# Designing a nanobody against an Actinomycetes cupin protein

Our target is the (S)-ureidoglycine aminohydrolase cupin domain-containing protein from Actinomycetes.

Target sequence: MAPLTGTAVSGTISLAEIPWPAPVAVPNAVEGTPMSRIVYLVDDTSRQAGIWSCSTGAFESNHCGYVECVHIVDGAAELRGEDGTVWKVGPGTLLVIPDGWVGTWHVTKPITKSFAIFRAAPEAGPATSC

Starting nanobody, numbered sequentially: EVQLVESGGGLVQPGGSLRLSCAASDYLFSYYSMGWYRQAPGKGREFVAAINSRGSTYYADSVKGRFTISRDNSKNTVYLQMNSLRAEDTAVYYCAAAWGPESSWRYWGQGTQVTVSS

This is the structural model for those sequences.
Amino acid sequence: MAPLTGTAVSGTISLAEIPWPAPVAVPNAVEGTPMSRIVYLVDDTSRQAGIWSCSTGAFESNHCGYVECVHIVDGAAELRGEDGTVWKVGPGTLLVIPDGWVGTWHVTKPITKSFAIFRAAPEAGPATSC
Amino acid sequence: EVQLVESGGGLVQPGGSLRLSCAASDYLFSYYSMGWYRQAPGKGREFVAAINSRGSTYYADSVKGRFTISRDNSKNTVYLQMNSLRAEDTAVYYCAAAWGPESSWRYWGQGTQVTVSS
């Protein structure tokens, strides 16, 4: 049985030609049945980058040990942090989701994002609990 | 590279219990989301349960109340306690790991067979 994996893609690829896999139900859904797809352009133990899409619904999100840079290509969502902060995102939105962010994505229109994720190795520095 | 090794599968009677274990080879285990998927013959891979790095748990509706996922970060191990087993739980069970909340499971074990006799 082959595991679910993204494949690194070099060169250029247009949005209409993204080789989307079959959608997968988001297991941490709290509203509706959001279905997601992901294609990796970079995928190793310290970095990920690629494109992701998700249907409407809401799901919990927990950023532990990484920072995510996001550009919203299409669609709409609200990112609602546990601290009460709300980010409304739509086409053209750029955002950085910091390490330690905890909250919920509320997808109100089927959404597509490009992303880059930067992971730091665990260290003997300040304790960063998730 | 992360290696995941499942154990604890076997043959059990309906109504019985099994506990699956999945040992991970990576010191980064505490940052990973861990999950269990299953695949019955002729069917697609189906979500069973997940536990994130903060310990929050998520379950497919078909297993809620019967299955419990847990983790022990000191042993780099995730568990699936399966109670009140039914014939429809028969499948190969796979451990999966991801870092990040996008359900992008990068690492998979080879699976362990669970058979609930009818």

Every structure and binding change you will meet here is a computed prediction, and none has been measured.

## 1. Positions 31, 54 and 101

We begin with three replacements in the nanobody: Tyr31 to Ala in CDR1, Arg54 to Pro in CDR2 and Pro101 to Tyr in CDR3. On the target, Tyr31 rests against Cys64, Gly65 and Cys130, Arg54 forms a salt bridge with Glu82, and Pro101 grazes Tyr66.

The modelled complex seems more loosely bound, so the starting design remains our template. No reliable pose emerges. Losing a ring and a charge could hurt, as could the bulk at 101, but we cannot separate them.

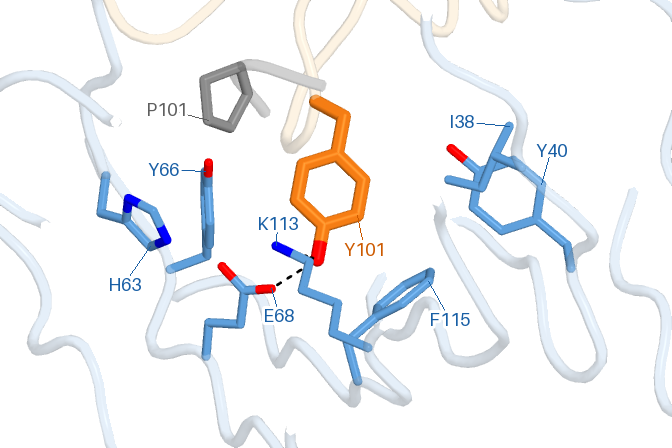
Pro101 to Tyr, old side chain gray and new orange, with target residues including Tyr66 and Phe115 in blue. Throughout, dashed lines are the polar contacts of just the one model drawn; some don't hold up in repeat predictions, and the text doesn't count them.

## 2. Position 106

Now take Arg106 to Asp, in CDR3. The arginine lies against target Asp43 and Asp44, forming a salt bridge with Asp43.

Predicted affinity falls, and the variant cannot be placed with confidence. Presumably we have turned attraction to an acidic patch into repulsion.

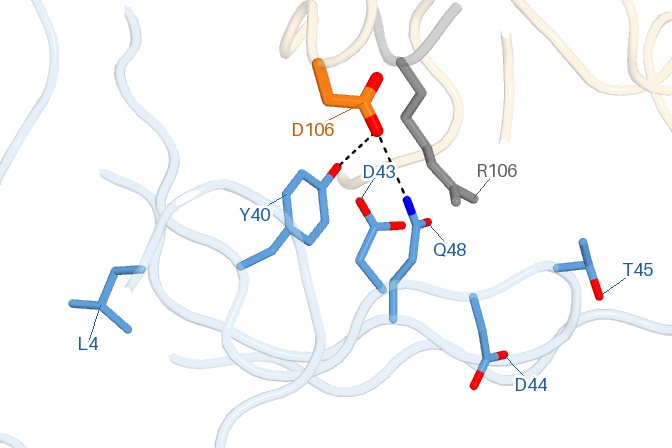
Arg106 to Asp, with target Tyr40, Asp43 and Asp44.

## 3. Position 28

Next comes Leu28 to Lys, in CDR1, where the leucine leans on target Pro122.

This variant looks like a better binder in the prediction and becomes the template. Lysine still touches Pro122. Meanwhile, nanobody Trp99 trades target Ser46, Gln48 and Ile117 for Gly65 and hydrogen bonds with Cys64 and Arg119. Position 28 may suit a polar residue, though its own contacts don't explain the gain.

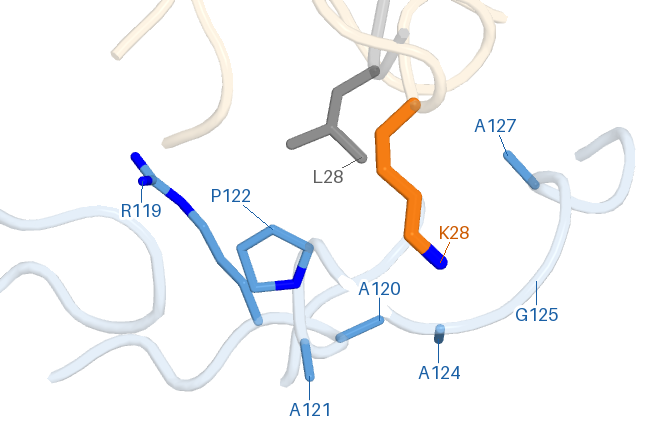
Leu28 to Lys, with target Arg119 and Pro122.

## 4. Positions 58 and 102

Here we pair Tyr58 to Thr with Glu102 to Ser. Tyr58, in CDR2, touches target Asn28 and hydrogen-bonds to Glu60. Glu102, in CDR3, hydrogen-bonds to that same asparagine and lies against target Phe59 and Ser61.

Modelled against the target, the pair gives a large loss in affinity, with no dependable pose. Both new side chains can hydrogen-bond, but they may be too short to reach the old partners.

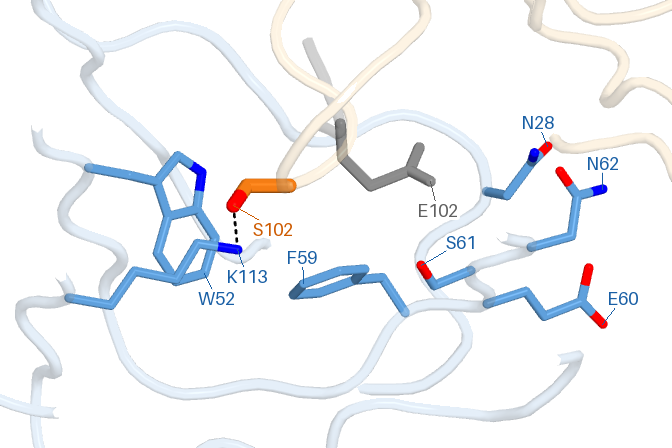
Glu102 to Ser, with target Asn28, Phe59 and Ser61.

## 5. Positions 31, 54 and 104

This round combines Tyr31 to Gln, Arg54 to Lys and Ser104 to Arg. On the target, Tyr31 covers Cys64, Gly65, Ala127 and Cys130, Arg54 pairs with Glu82, and Ser104 brushes Ile38 and Tyr40.

Together they are predicted to render the nanobody far less potent at binding, and its placement becomes uncertain. Lysine preserves the charge, so I suspect the missing ring or crowding at 104, but neither is tested alone.

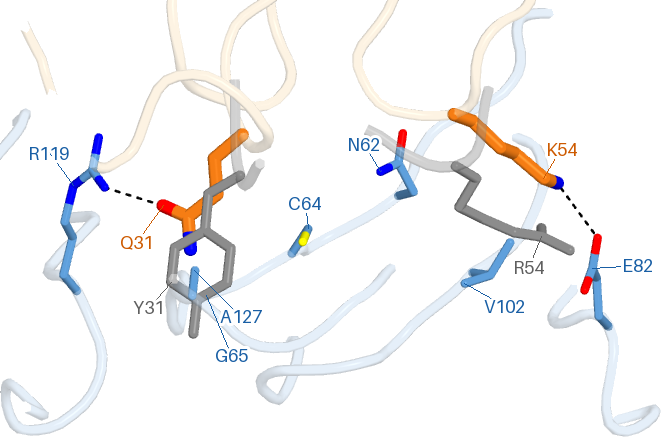
Tyr31 to Gln and Arg54 to Lys, with target Cys64, Glu82 and Val102.

## 6. Positions 28 and 103

Consider Lys28 to His with Ser103 to Gly. The lysine touches target Pro122, and the serine, in CDR3, hydrogen-bonds to target Ser36.

The computed complex seems more tightly bound, and we carry both replacements forward. His28 reaches target Arg119 as well as Pro122, while Gly103 only skims Val24 and Ser36. Nanobody Ser30 gains a hydrogen bond to the target's Ala127 backbone, and Trp99 shifts toward target Ser46 and Arg47, giving up its round 3 hydrogen bonds. Either histidine's wider contact or glycine's backbone freedom could be helping.

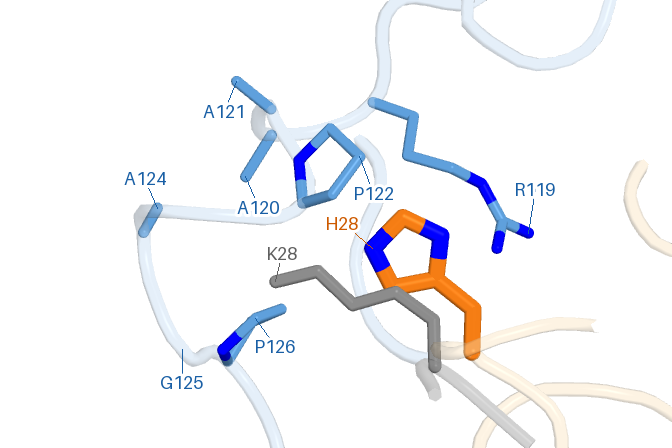
Lys28 to His, with target Arg119 and Pro122.

## 7. Positions 28, 54 and 58

We try His28 to Phe, Arg54 to Lys and Tyr58 to Arg. On the target, His28 meets Arg119 and Pro122, Arg54 meets Glu82 and Val102, and Tyr58 lies along Pro27 and Asn28, hydrogen-bonding to Glu60.

Predicted affinity falls sharply. Yet Phe28 and Lys54 keep the old partners, and Arg58 makes a salt bridge with target Glu60 and a hydrogen bond to the Ala29 backbone. Elsewhere, nanobody Ser30 and Glu102 lose hydrogen bonds, and Pro101 leaves target Ile38. Attractive local contacts, it appears, can come with a poorer overall fit.

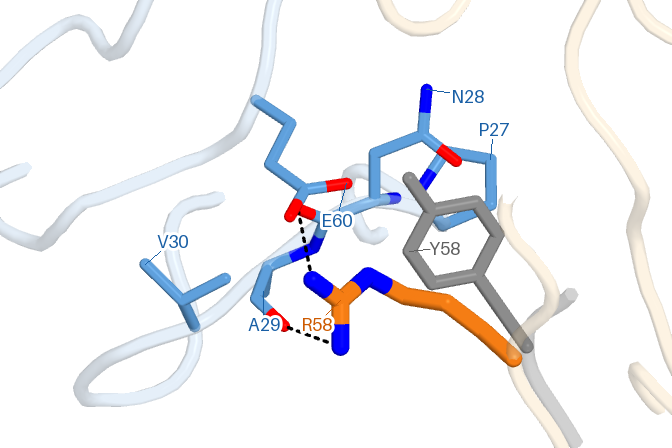
Tyr58 to Arg, with target Pro27, Asn28 and Glu60.

## 8. Positions 28 and 32

Within CDR1, we take His28 to Ile and Tyr32 to Gln. The histidine touches target Arg119 and Pro122, while the tyrosine just reaches Arg119.

In the prediction, this looks like a much worse binder than the template. Ile28 retains only Arg119, and Gln32 hydrogen-bonds to the target's Cys64 backbone. Nanobody Ser30, Tyr31 and Ser53 each lose a contact, suggesting that the loop and its neighbour sit less well.

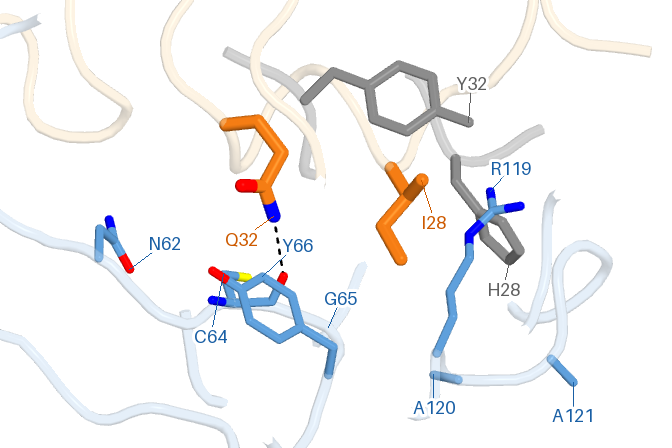
His28 to Ile and Tyr32 to Gln, with target Cys64 and Arg119.

## 9. Positions 53, 100 and 103

Now for Ser53 to His, Gly100 to Leu and Gly103 to Asp. Ser53, in CDR2, hydrogen-bonds to target Asn62 and touches Cys64. In CDR3, Gly100 passes lightly over target Gln48, Tyr66 and Ile117, and Gly103 over Val24 and Ser36.

The computed result is a large loss in affinity, without a trustworthy pose. Every replacement adds bulk, so crowding is plausible, as is losing a backbone shape that glycine allows.

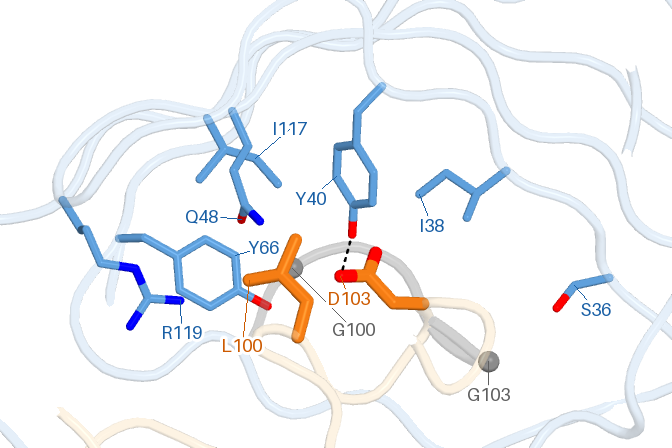
Gly100 to Leu and Gly103 to Asp, with target Ser36, Gln48 and Tyr66.

## 10. Position 31

Tyr31 to Phe removes just a hydroxyl from the ring lying on target Cys64, Gly65, Ala127 and Cys130.

This is predicted to leave the nanobody about as potent at binding, and we keep the template. Phe31 holds on to Cys64 and Gly65 only, so the hydroxyl and the other contacts seem dispensable.

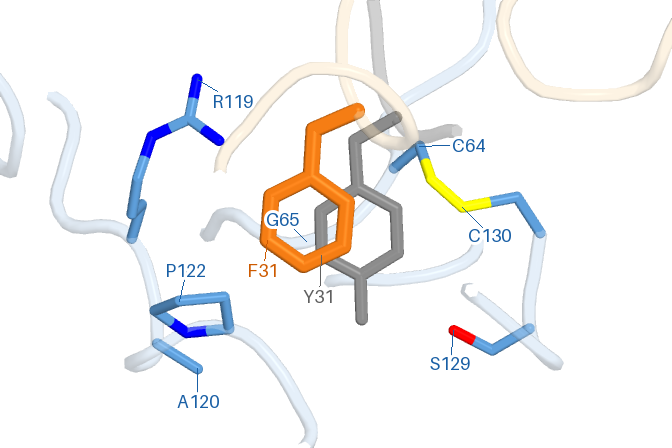
Tyr31 to Phe, with target Cys64, Gly65 and Cys130.

## 11. Position 101

What about Pro101 to Trp? In this template, the proline nestles among target Ile38, Trp52, Lys113, Phe115 and Ile117.

The modelled complex seems far more loosely bound, and no convincing pose is found. This largely hydrophobic pocket probably cannot fit tryptophan, and proline may also shape the loop. That would fit the loss with tyrosine in round 1.

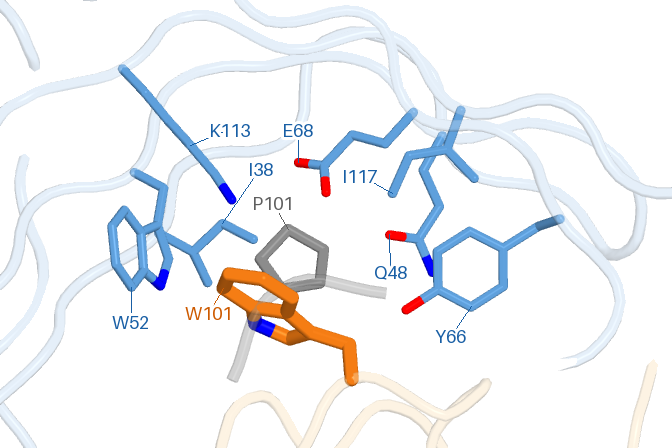
Pro101 to Trp, laid onto the template's pose, with target Ile38, Trp52 and Ile117.

## 12. Position 53

Ser53 to Thr adds a methyl group to a residue that hydrogen-bonds to target Asn62 and touches Cys64.

Predicted affinity rises, giving us a new template. Threonine keeps both contacts, while nanobody Arg106 slips off target Tyr40. The methyl may steady the hydroxyl or fill a little space, but the contacts don't show why it helps.

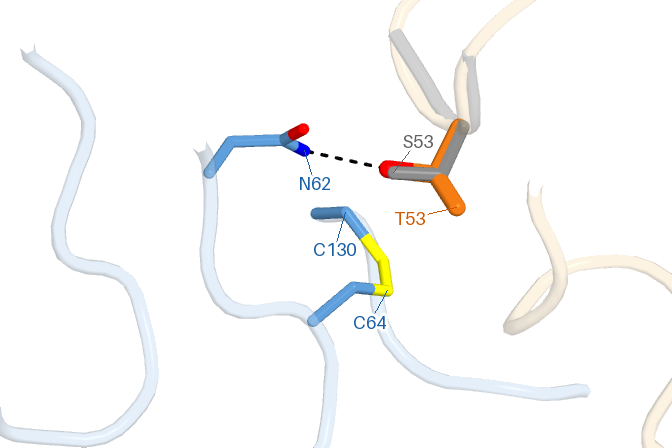
Ser53 to Thr, with target Asn62, Cys64 and Cys130.

## 13. Positions 28, 31 and 33

In CDR1 we combine His28 to Lys, Tyr31 to Phe and Ser33 to Arg. On the target, His28 now touches Pro122, and Tyr31 touches Cys64, Ala127 and Cys130. Ser33 has no stable partner.

The variant looks like a better binder in the model, and all three replacements enter the template. Lys28 makes no lasting contact, Phe31 lies against target Cys64, Arg119 and Ala127, and Arg33 grazes target Tyr66. Nanobody Glu102 loses a backbone hydrogen bond to target Ser36. Phenylalanine alone made little difference earlier, so added positive charge or the combination may matter, but the contacts leave this open.

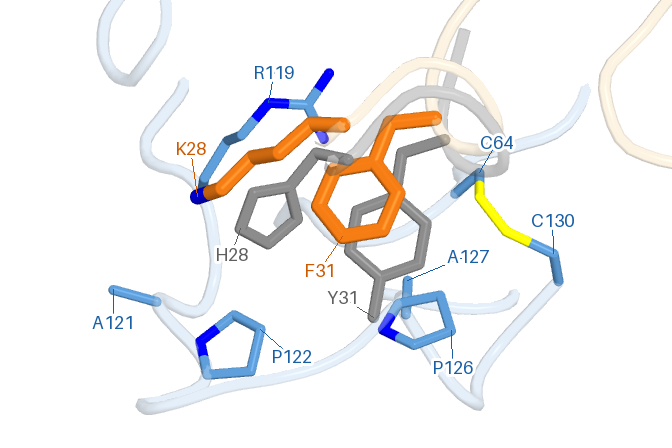
Tyr31 to Phe and His28 to Lys, with target Cys64, Arg119, Pro122 and Ala127.

## 14. Positions 58, 99 and 105

Here are Tyr58 to His, Trp99 to Asn and Trp105 to Glu. Tyr58 and Trp105 both rest on target Pro27, and the tyrosine hydrogen-bonds to Glu60. Trp99 spreads across target Thr45 through Gln48, Tyr66, Ile117 and Arg119.

Against the target, we compute a loss in affinity. His58 exchanges the Glu60 bond for one to the Pro27 backbone, Asn99 keeps only Arg119, now with hydrogen bonds, and Glu105 scarcely reaches Pro27. Nanobody Gly100 also loses its backbone bond to target Tyr66. The new polar contacts probably cannot repay the lost aromatic surface.

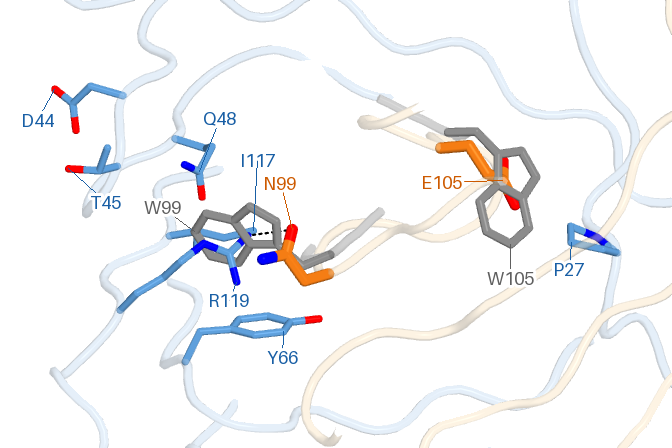
Trp99 to Asn and Trp105 to Glu, with target Pro27, Gln48 and Arg119.

## 15. Position 106

We return to Arg106 to Asp on the current template, where the arginine touches target Tyr40 and forms its salt bridge with Asp43.

The replacement is predicted to render the nanobody less potent at binding. Asp106 finds a hydrogen bond to target Gln48 and a salt bridge with Arg119, but sits close to the like-charged Asp43. As in round 2, repulsion and the lost arginine bridge are the likely costs.

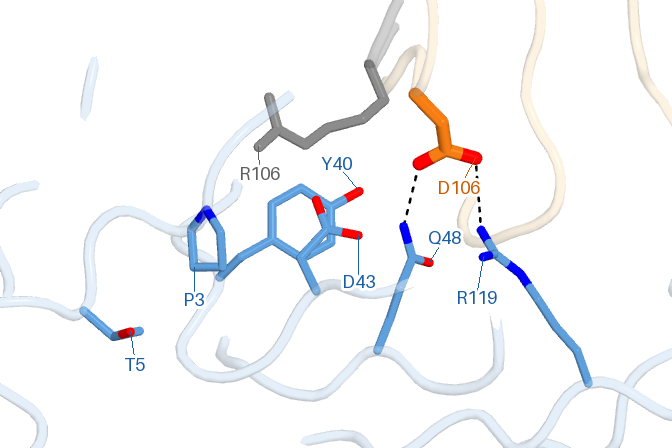
Arg106 to Asp, with target Asp43, Gln48 and Arg119.

## What this target wants

The best design is the round 13 template, carrying Lys28, Phe31, Arg33, Thr53 and Gly103. It is predicted to bind far better than the start, with a confidently modelled interface.

Final sequence: EVQLVESGGGLVQPGGSLRLSCAASDYKFSFYRMGWYRQAPGKGREFVAAINTRGSTYYADSVKGRFTISRDNSKNTVYLQMNSLRAEDTAVYYCAAAWGPEGSWRYWGQGTQVTVSS

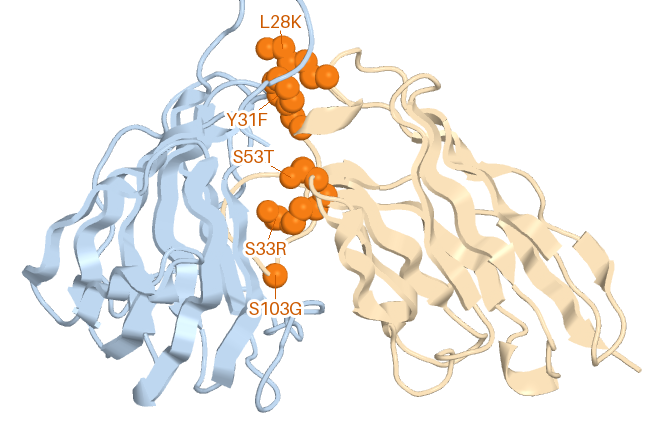
The final complex, target pale blue and nanobody pale orange, with side chains that differ from the start as orange spheres.

So what do the predictions favor? In CDR3, they favor a broad aromatic at 99, glycine at 100, compact proline in the pocket at 101, and Glu102 hydrogen-bonding to target Asn28 and Ser61. Small residues suit 103 and 104, and arginine at 106 complements target Asp43.

Elsewhere, they favor an aromatic at nanobody position 31 and a small hydroxyl, preferably threonine, at 53, both against target Cys64. Arg54 pairs with target Glu82, while the rings of nanobody Phe47, Tyr58 and Trp105 gather on target Pro27. Position 28 does best with lysine or histidine.

The clearest things to avoid are an acid at 106 and tryptophan at 101. Stripping out aromatic rings or enlarging the CDR3 glycines is also disfavored, though that evidence comes from combined replacements.